Fitting a nanobody to the helices and strand of a monooxygenase

An exposed patch of hydrophobic side chains is awkward to bind when charges are scattered through it. A partner has to cover the greasy parts while leaving the polar groups either wet or suitably paired. That was the problem on this antibiotic biosynthesis monooxygenase, where a helical surface and a nearby strand mixed leucine, phenylalanine and proline with glutamate, lysine and arginine. All the structures and changes in binding described here came from prediction, and none from measurement.

The target sequence was: MTTPLTLIATLVAKAGFEVELEQTLQGLQGPSRSEADCIQYDFHRDAEQARTFHMIEQWRDEAALTAHEATPHFQTALPFIERAAEKLTITKMYRIS

The starting nanobody was: EVQLVESGGGLVQPGGSLRLSCTASGMIASIHIMGWYRQAPGNQRELAATITSGGATAYADSVKGRFTISRDKNTVYLQMNSLKPEDTAVYYCHLFGLESGGDASGYWGQGTQVTVSS

Backbone model:
Amino acid sequence: MTTPLTLIATLVAKAGFEVELEQTLQGLQGPSRSEADCIQYDFHRDAEQARTFHMIEQWRDEAALTAHEATPHFQTALPFIERAAEKLTITKMYRIS
Amino acid sequence: EVQLVESGGGLVQPGGSLRLSCTASGMIASIHIMGWYRQAPGNQRELAATITSGGATAYADSVKGRFTISRDKNTVYLQMNSLKPEDTAVYYCHLFGLESGGDASGYWGQGTQVTVSS
């Protein structure tokens, strides 16, 4: 049994694109949660930084994440994310205890 | 730093084909999107096709069924078939990197001219 892959995507919207980025990321939540190997896919607004959002994700393994990247809902969102975000940081991790 | 080296543009008759290639070198993020954007004179730069580091593809409606994007490691190819005068544009290779533990970064090639004319 392998430890699930945890991923945090942190995105900062370009000024004036906050609503577009939020809507795009929120639209990913339902379809992503429906993927067979998705364990967690939860959208968050940063508690202090107004234009910052976080997606907290868990995937069964790396192959599950690769499959997620191939889905129509992910592919459809990418151009909107590229347009609306000024910063995107991806952190991948495995729980150790 | 990432560098993008493009090739394959040129002049072709309507109905013809061209194959563009773009090789990325340098510090390439493990999660990235490579693709081709195009810009005709007087127009905004628009997406033609993208491929992710995981192999997922997406196409603009105007090119679906005619263009095919593919990759071999850090080289991305755009096979353009059934070319129309409307496809005339400068085609730019683009890489948008989703750096683990760092910020996303975008890189553009110099562009290669595709001209479809009788």

Residues are numbered sequentially along each chain, without an antibody numbering scheme. A script chose the mutations, all in the nanobody's binding loops (CDRs), and each candidate was built from the running best and compared with it.

The first candidate carried Ala58Leu in CDR2. The starting nanobody had no reliable placement on the target, so the alanine had no contacts to speak of. Predicted binding improved, and this became the running best. Leu58 rested on the target's Pro79, probably because the longer hydrocarbon could cover a proline ring that alanine covered poorly.

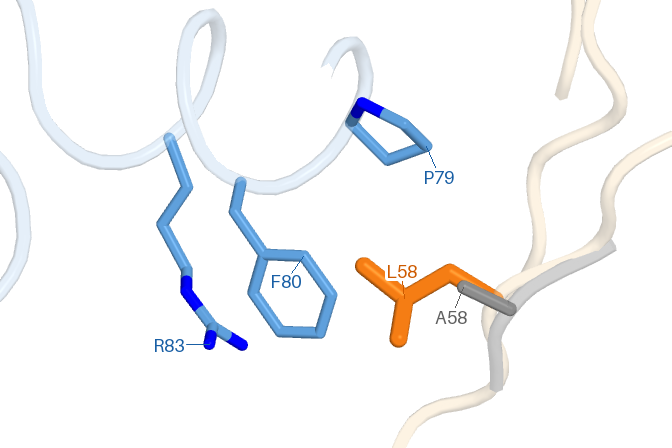
Ala58Leu near the target's Pro79, Phe80 and Arg83, with the old binder laid onto the new pose and the old side chain gray, the new one orange and target residues blue. Throughout, dashed lines are the polar contacts of just the one model drawn; the text follows the consensus of the predictions, so the two can differ.

Next came Thr52Tyr with Leu58Phe. Thr52 had hydrogen-bonded to the target's Gln75 and lain against Leu78 and Pro79, and Leu58 had shared that proline. The modelled interface deteriorated sharply, leaving no dependable pose. Two aromatic rings may have been too bulky so near the helix, though either could have been responsible.

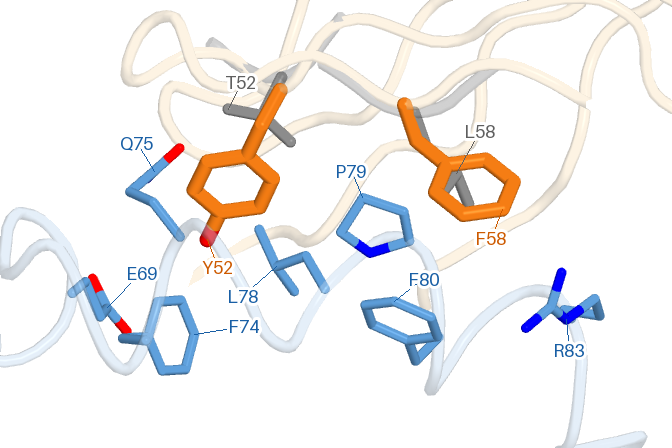
Thr52Tyr and Leu58Phe overlaid on the earlier pose, around the target's Gln75, Leu78, Pro79 and Phe80.

Thr52Ser, tried alone, kept the hydroxyl and removed a methyl group from the residue touching the target's Gln75, Leu78 and Pro79. Predicted binding was reduced, and the nanobody again could not be placed with confidence. In this design, at least, the methyl's packing may have helped hold it in position.

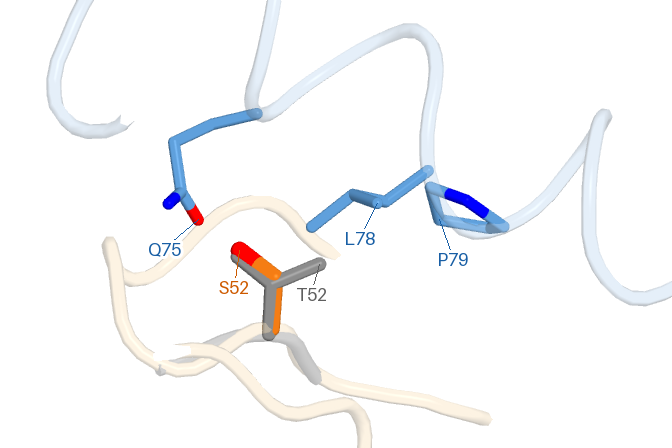
Thr52Ser overlaid on the earlier pose, beside the target's Gln75, Leu78 and Pro79.

Ile31Thr in CDR1 was paired with Gly55Arg in CDR2. The isoleucine had sat against the target's Glu69, Phe74 and Leu78, while the glycine only grazed Gln75. The modelled interface deteriorated and the nanobody shifted. Thr31 merely brushed Glu69, and Arg55 found no lasting partner. Leu58 reached Gln75, but the nanobody's Thr52 and Gly54 lost their hydrogen bonds to it. A polar threonine may have been a poor cover for the hydrophobic patch.

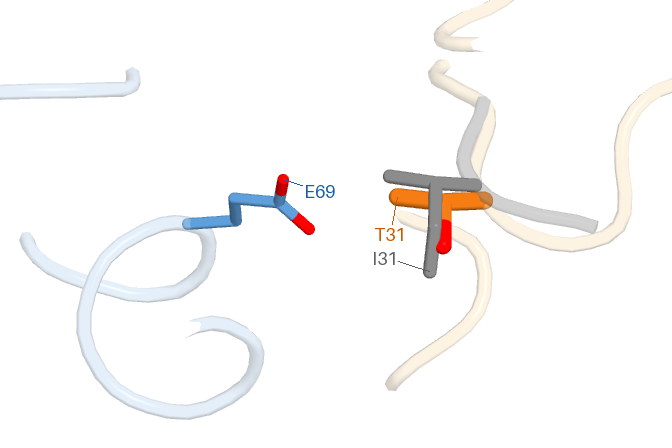
Ile31Thr beside the target's Glu69, with the old binder laid onto the new pose.

In CDR3, Ser100Pro replaced a serine that hydrogen-bonded to the target's Lys92. This reduced predicted binding. Proline made no persistent contact, and the backbone hydrogen bond between the nanobody's Gly102 and the target's Ile90 also disappeared. The rigid ring probably bent the loop away from the strand.

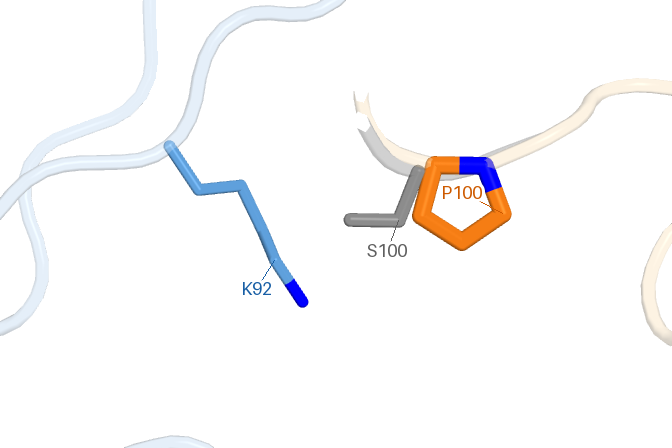
Ser100Pro beside the target's Lys92.

Another candidate combined Ile33Lys and Asp103Gln. Ile33 had leaned on the target's Leu78, Pro79 and Glu82, and Asp103 had hydrogen-bonded to Thr89. Predicted binding fell steeply, with no credible pose remaining. Even with Glu82 nearby, a lysine may have been costly to bury against leucine and proline, but the change at 103 could also have contributed.

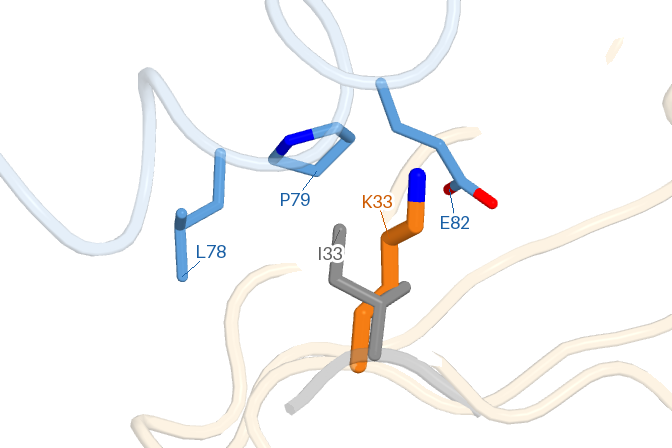
Ile33Lys overlaid on the earlier pose, near the target's Leu78, Pro79 and Glu82.

Ser53Asn and Gly102Ala altered a serine that scarcely reached the target's Gln75 and a glycine whose backbone bonded to Ile90. The modelled interface improved, and both mutations were carried forward. Asn53 hydrogen-bonded to Gln75, whereas Ala102 gave up the backbone bond and only skimmed the target's Leu88, Thr89 and Ile90. The longer reach of asparagine was a plausible source of the gain, although neither mutation was tested alone.

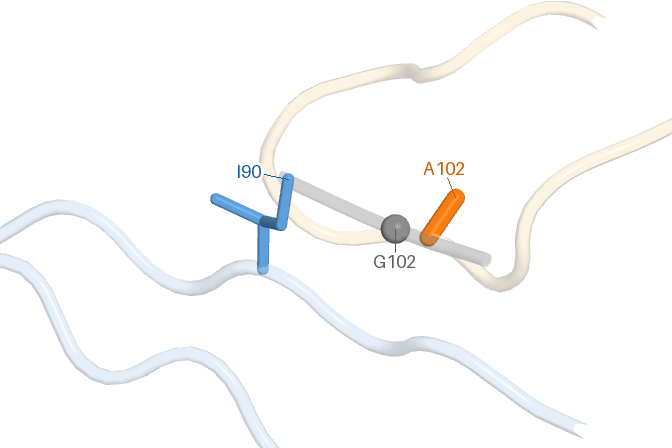
Gly102Ala beside the target's Ile90.

Gly55Ser, Glu99Gly and Asp103Arg were then tried together. Gly55 and Glu99 had made only glancing contact with the target's Gln75 and Ile90, respectively, while Asp103 lay against Lys87 and bonded to Thr89. Predicted binding was reduced. None of the new residues held a contact, and although the nanobody's Ile33 picked up Pro79, its Ala104 lost a backbone bond to the target's Leu88. Putting a positive charge near Lys87 may have loosened the loop.

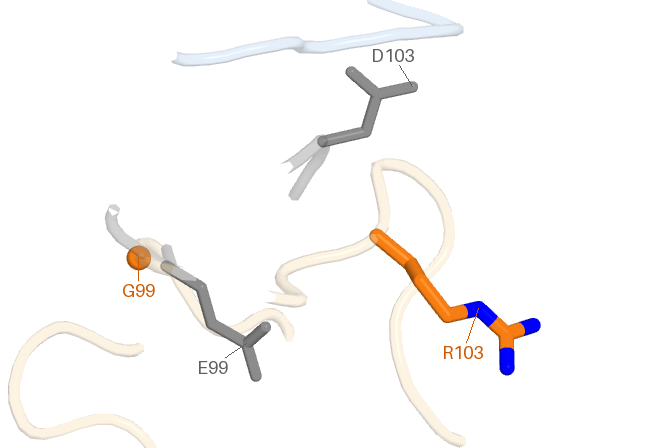
Asp103Arg and Glu99Gly, with the old binder laid onto the new pose and no target residue near enough to draw.

The next candidate brought Ile33Val, Gly54Lys and Glu99Arg. Ile33 had touched the target's Leu78 and Glu82, the backbone of Gly54 had bonded to Gln75, and Glu99 had grazed Ile90. Predicted binding improved greatly, making this the running best. Val33 touched Pro79 as well, and Lys54 kept the backbone bond while laying its side chain against Ala70 and Gln75. Arg99 still only grazed Ile90. Elsewhere, the nanobody's Tyr37 met the target's Glu82, and its Leu47 and Leu58 met Arg83. The smaller valine may have let the surfaces settle closer, but the credit belonged to the trio.

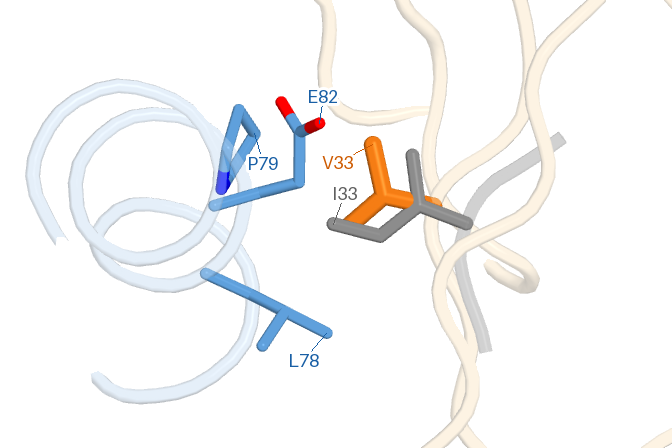
Ile33Val beside the target's Leu78, Pro79 and Glu82.

Leu58Ala was combined with Ala102Ser. By now Leu58 spanned the target's Pro79, Phe80 and Arg83, while Ala102 lightly touched Leu88, Thr89 and Ile90. The modelled interface deteriorated markedly. Ala58 reached only Pro79, the nanobody's Leu47 lost Arg83, and Ser102 touched the strand as lightly as alanine had. The missing leucine was the likelier cause, in keeping with the first candidate.

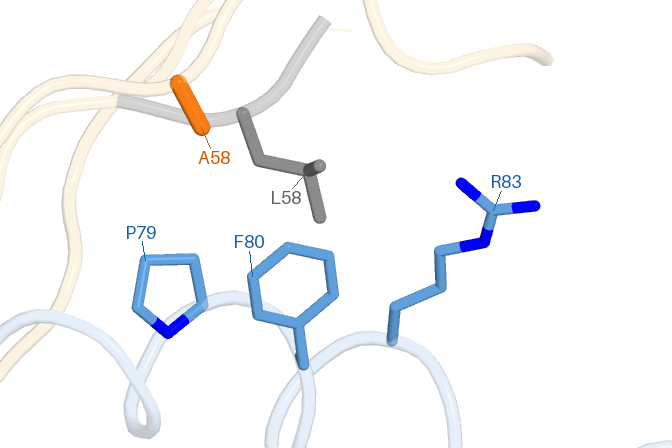
Leu58Ala beside the target's Pro79, Phe80 and Arg83.

Ile31Thr returned, this time with Val33Leu. Ile31 had been resting on the target's Glu69 and Phe74, and Val33 on Leu78, Pro79 and Glu82. There was a large drop in predicted binding, and no trustworthy pose. Threonine may again have been too polar, and leucine, which branches farther from the backbone than valine or isoleucine, may have been the wrong shape.

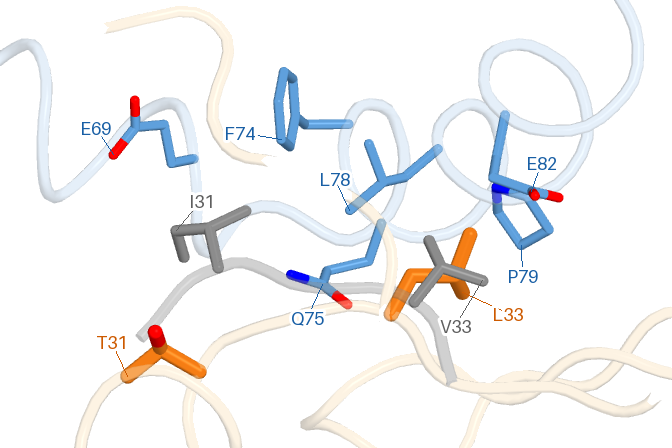
Val33Leu and Ile31Thr overlaid on the earlier pose, near the target's Glu69, Phe74, Leu78, Pro79 and Glu82.

Ile31Val and Thr52Ser each removed a carbon, one from the contact with the target's Glu69 and Phe74, the other from that with Gln75, Leu78 and Pro79. Predicted binding improved, and the pair joined the running best. Val31 kept both partners. Ser52 let go of Leu78 but retained Pro79 and the bond to Gln75, while the nanobody's Leu98 now reached Leu78. Since Thr52Ser alone had been harmful earlier, its effect apparently depended on its neighbours, with the more developed interface perhaps no longer needing the methyl.

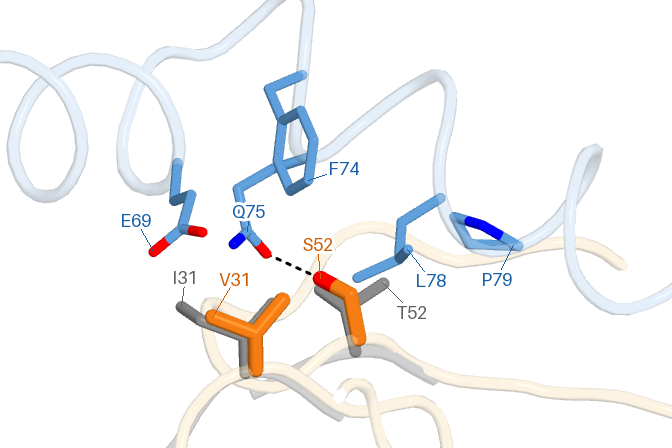
Thr52Ser and Ile31Val among the target's Glu69, Phe74, Gln75, Leu78 and Pro79.

His32Asn, Ser100Thr and Ala104Gly came as a set. His32 had brushed the target's Leu78, Ser100 had lain against Lys92, and Ala104 had met Leu88 through both packing and a backbone hydrogen bond. Predicted binding was essentially unchanged, so the running best stood. Asn32 and Thr100 behaved like their predecessors, and Gly104 kept only the backbone bond. The nanobody's Ser52, His94 and Leu98 gained contact with the target's Leu78, Glu82 and Phe74, respectively, to no net benefit.

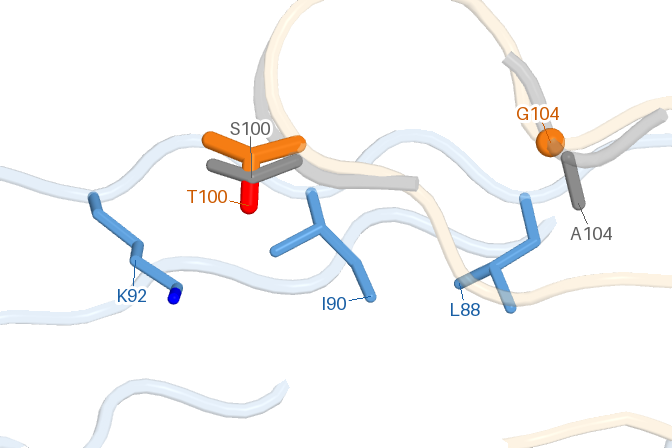
Ser100Thr and Ala104Gly along the target's Leu88, Ile90 and Lys92.

Ala104Gly by itself removed the methyl that touched the target's Leu88. The modelled interface was no better or worse, and the mutation was not kept. Glycine preserved the backbone bond to Leu88, suggesting that the side chain added little.

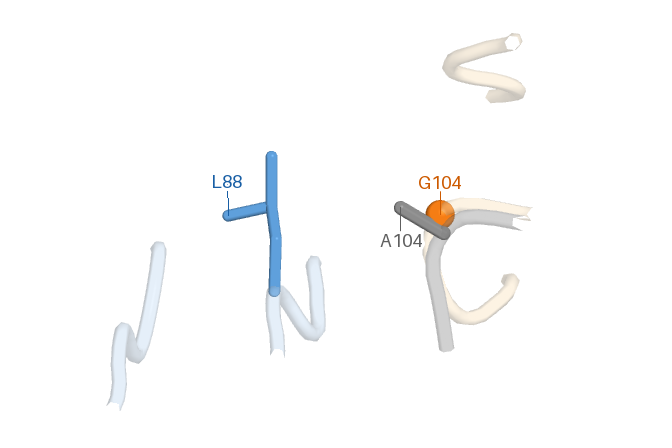
Ala104Gly beside the target's Leu88.

Val33Arg, Lys54Ser and Arg99Val touched all three loops. Val33 had covered the target's Leu78 and Glu82, Lys54 had engaged Ala70 and Gln75, and Arg99 had just reached Ile90. Predicted binding was greatly reduced, and no convincing pose emerged. As with lysine earlier, a long charged residue may not have fitted at 33, though shortening Lys54 could have cost packing too.

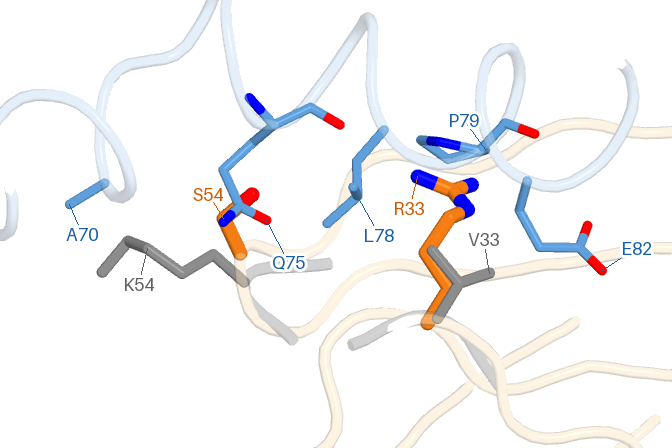
Val33Arg and Lys54Ser overlaid on the earlier pose, near the target's Ala70, Gln75, Leu78, Pro79 and Glu82.

His32Asn and Ala104Gly were also tried as a pair, replacing the residues that brushed the target's Leu78 and bonded to Leu88. Predicted binding stayed about level, and neither was adopted. The light touch and backbone bond survived, and the extra contacts of the nanobody's Ser52, His94 and Leu98 reappeared. Additional contacts evidently did not guarantee a better design.

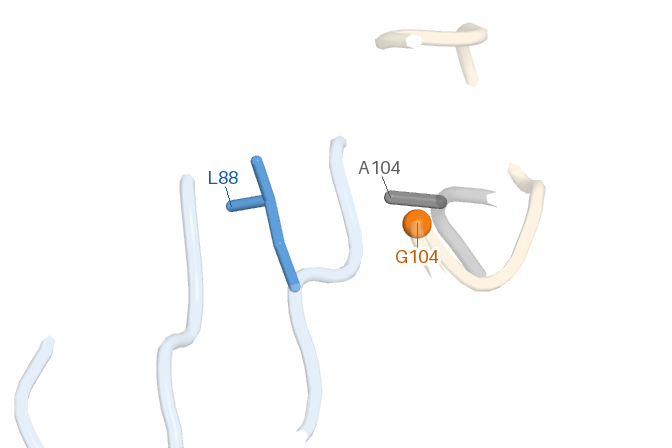
Ala104Gly next to the target's Leu88, in the candidate that also carried His32Asn.

Ser105Lys changed a CDR3 residue with no regular partner on the target. Predicted binding was unchanged or nearly so, and serine stayed. The lysine found no partner either, and presumably remained in solvent.

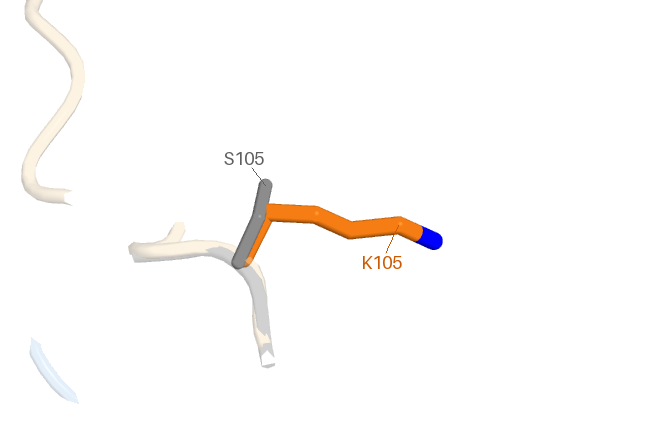
Ser105Lys, with no target residue close enough to draw.

Val33Ala, Asp103Arg and Ala104Gly formed another candidate. Val33 had lain on the target's Leu78 and Glu82, Asp103 had made a salt bridge with Lys87 and a hydrogen bond to Thr89, and Ala104 had bonded to Leu88. The modelled interface deteriorated severely, with no reliable pose. Because Ala104Gly had been harmless alone, suspicion fell on a gap left at 33, charge repulsion at 103, or both.

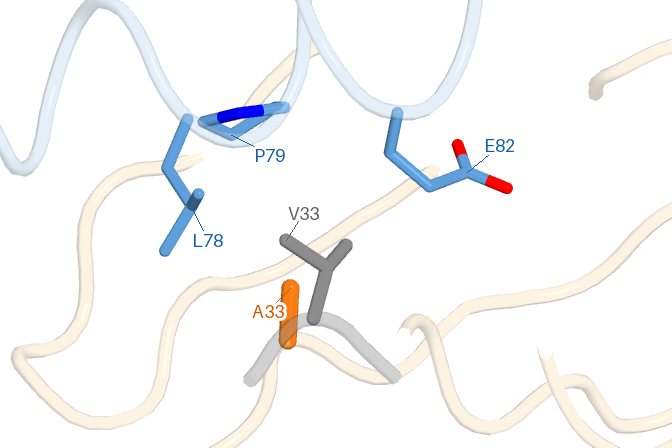
Val33Ala overlaid on the earlier pose, beside the target's Leu78, Pro79 and Glu82.

The best design overall was therefore the one completed by Ile31Val and Thr52Ser, which also carried Ile33Val, Ser53Asn, Gly54Lys, Ala58Leu, Glu99Arg and Gly102Ala. It had a confidently modelled interface and far better predicted binding than the start.

Its sequence was: EVQLVESGGGLVQPGGSLRLSCTASGMIASVHVMGWYRQAPGNQRELAATISNKGATLYADSVKGRFTISRDKNTVYLQMNSLKPEDTAVYYCHLFGLRSGADASGYWGQGTQVTVSS

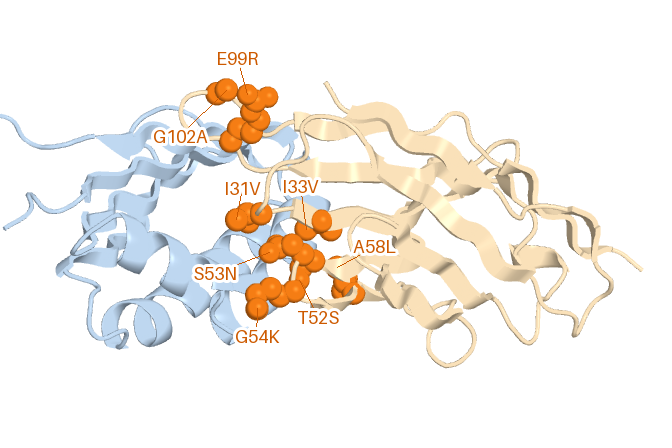
The final complex, with the target pale blue, the nanobody pale orange and side chains that differ from the start shown as orange spheres.

On the target's helical surface, the predictions favored aliphatic side chains of the right size: valine at nanobody position 31 against Phe74, valine at 33 against Leu78, and leucine at 58 across Pro79, Phe80 and Arg83. The target's Gln75 took hydrogen bonds from Ser52, Asn53 and the backbone of Lys54, and its Glu82 from Tyr37 and His94. Along the strand, the nanobody's Gly101 and Ala104 paired backbone to backbone with Ile90 and Leu88, and its Asp103 supplied a negative charge for Lys87. The nanobody's Phe96 and Leu98, never varied, bridged helix and strand with hydrophobic side chains.

The predictions tolerated the changes tried at nanobody positions 32, 104 and 105. They disfavored proline at 100, alanine at 58, and candidates with threonine at 31, aromatics at 52 and 58, or replacements for Gly55 or Asp103. The same went for anything tried at 33 other than valine or isoleucine. Most of these warnings came from combined mutations, so the pattern is firmer than any single assignment of blame: compact hydrophobic cover for the helices, polar partners for the target's Gln75 and Glu82, and a CDR3 backbone free to lie along the strand.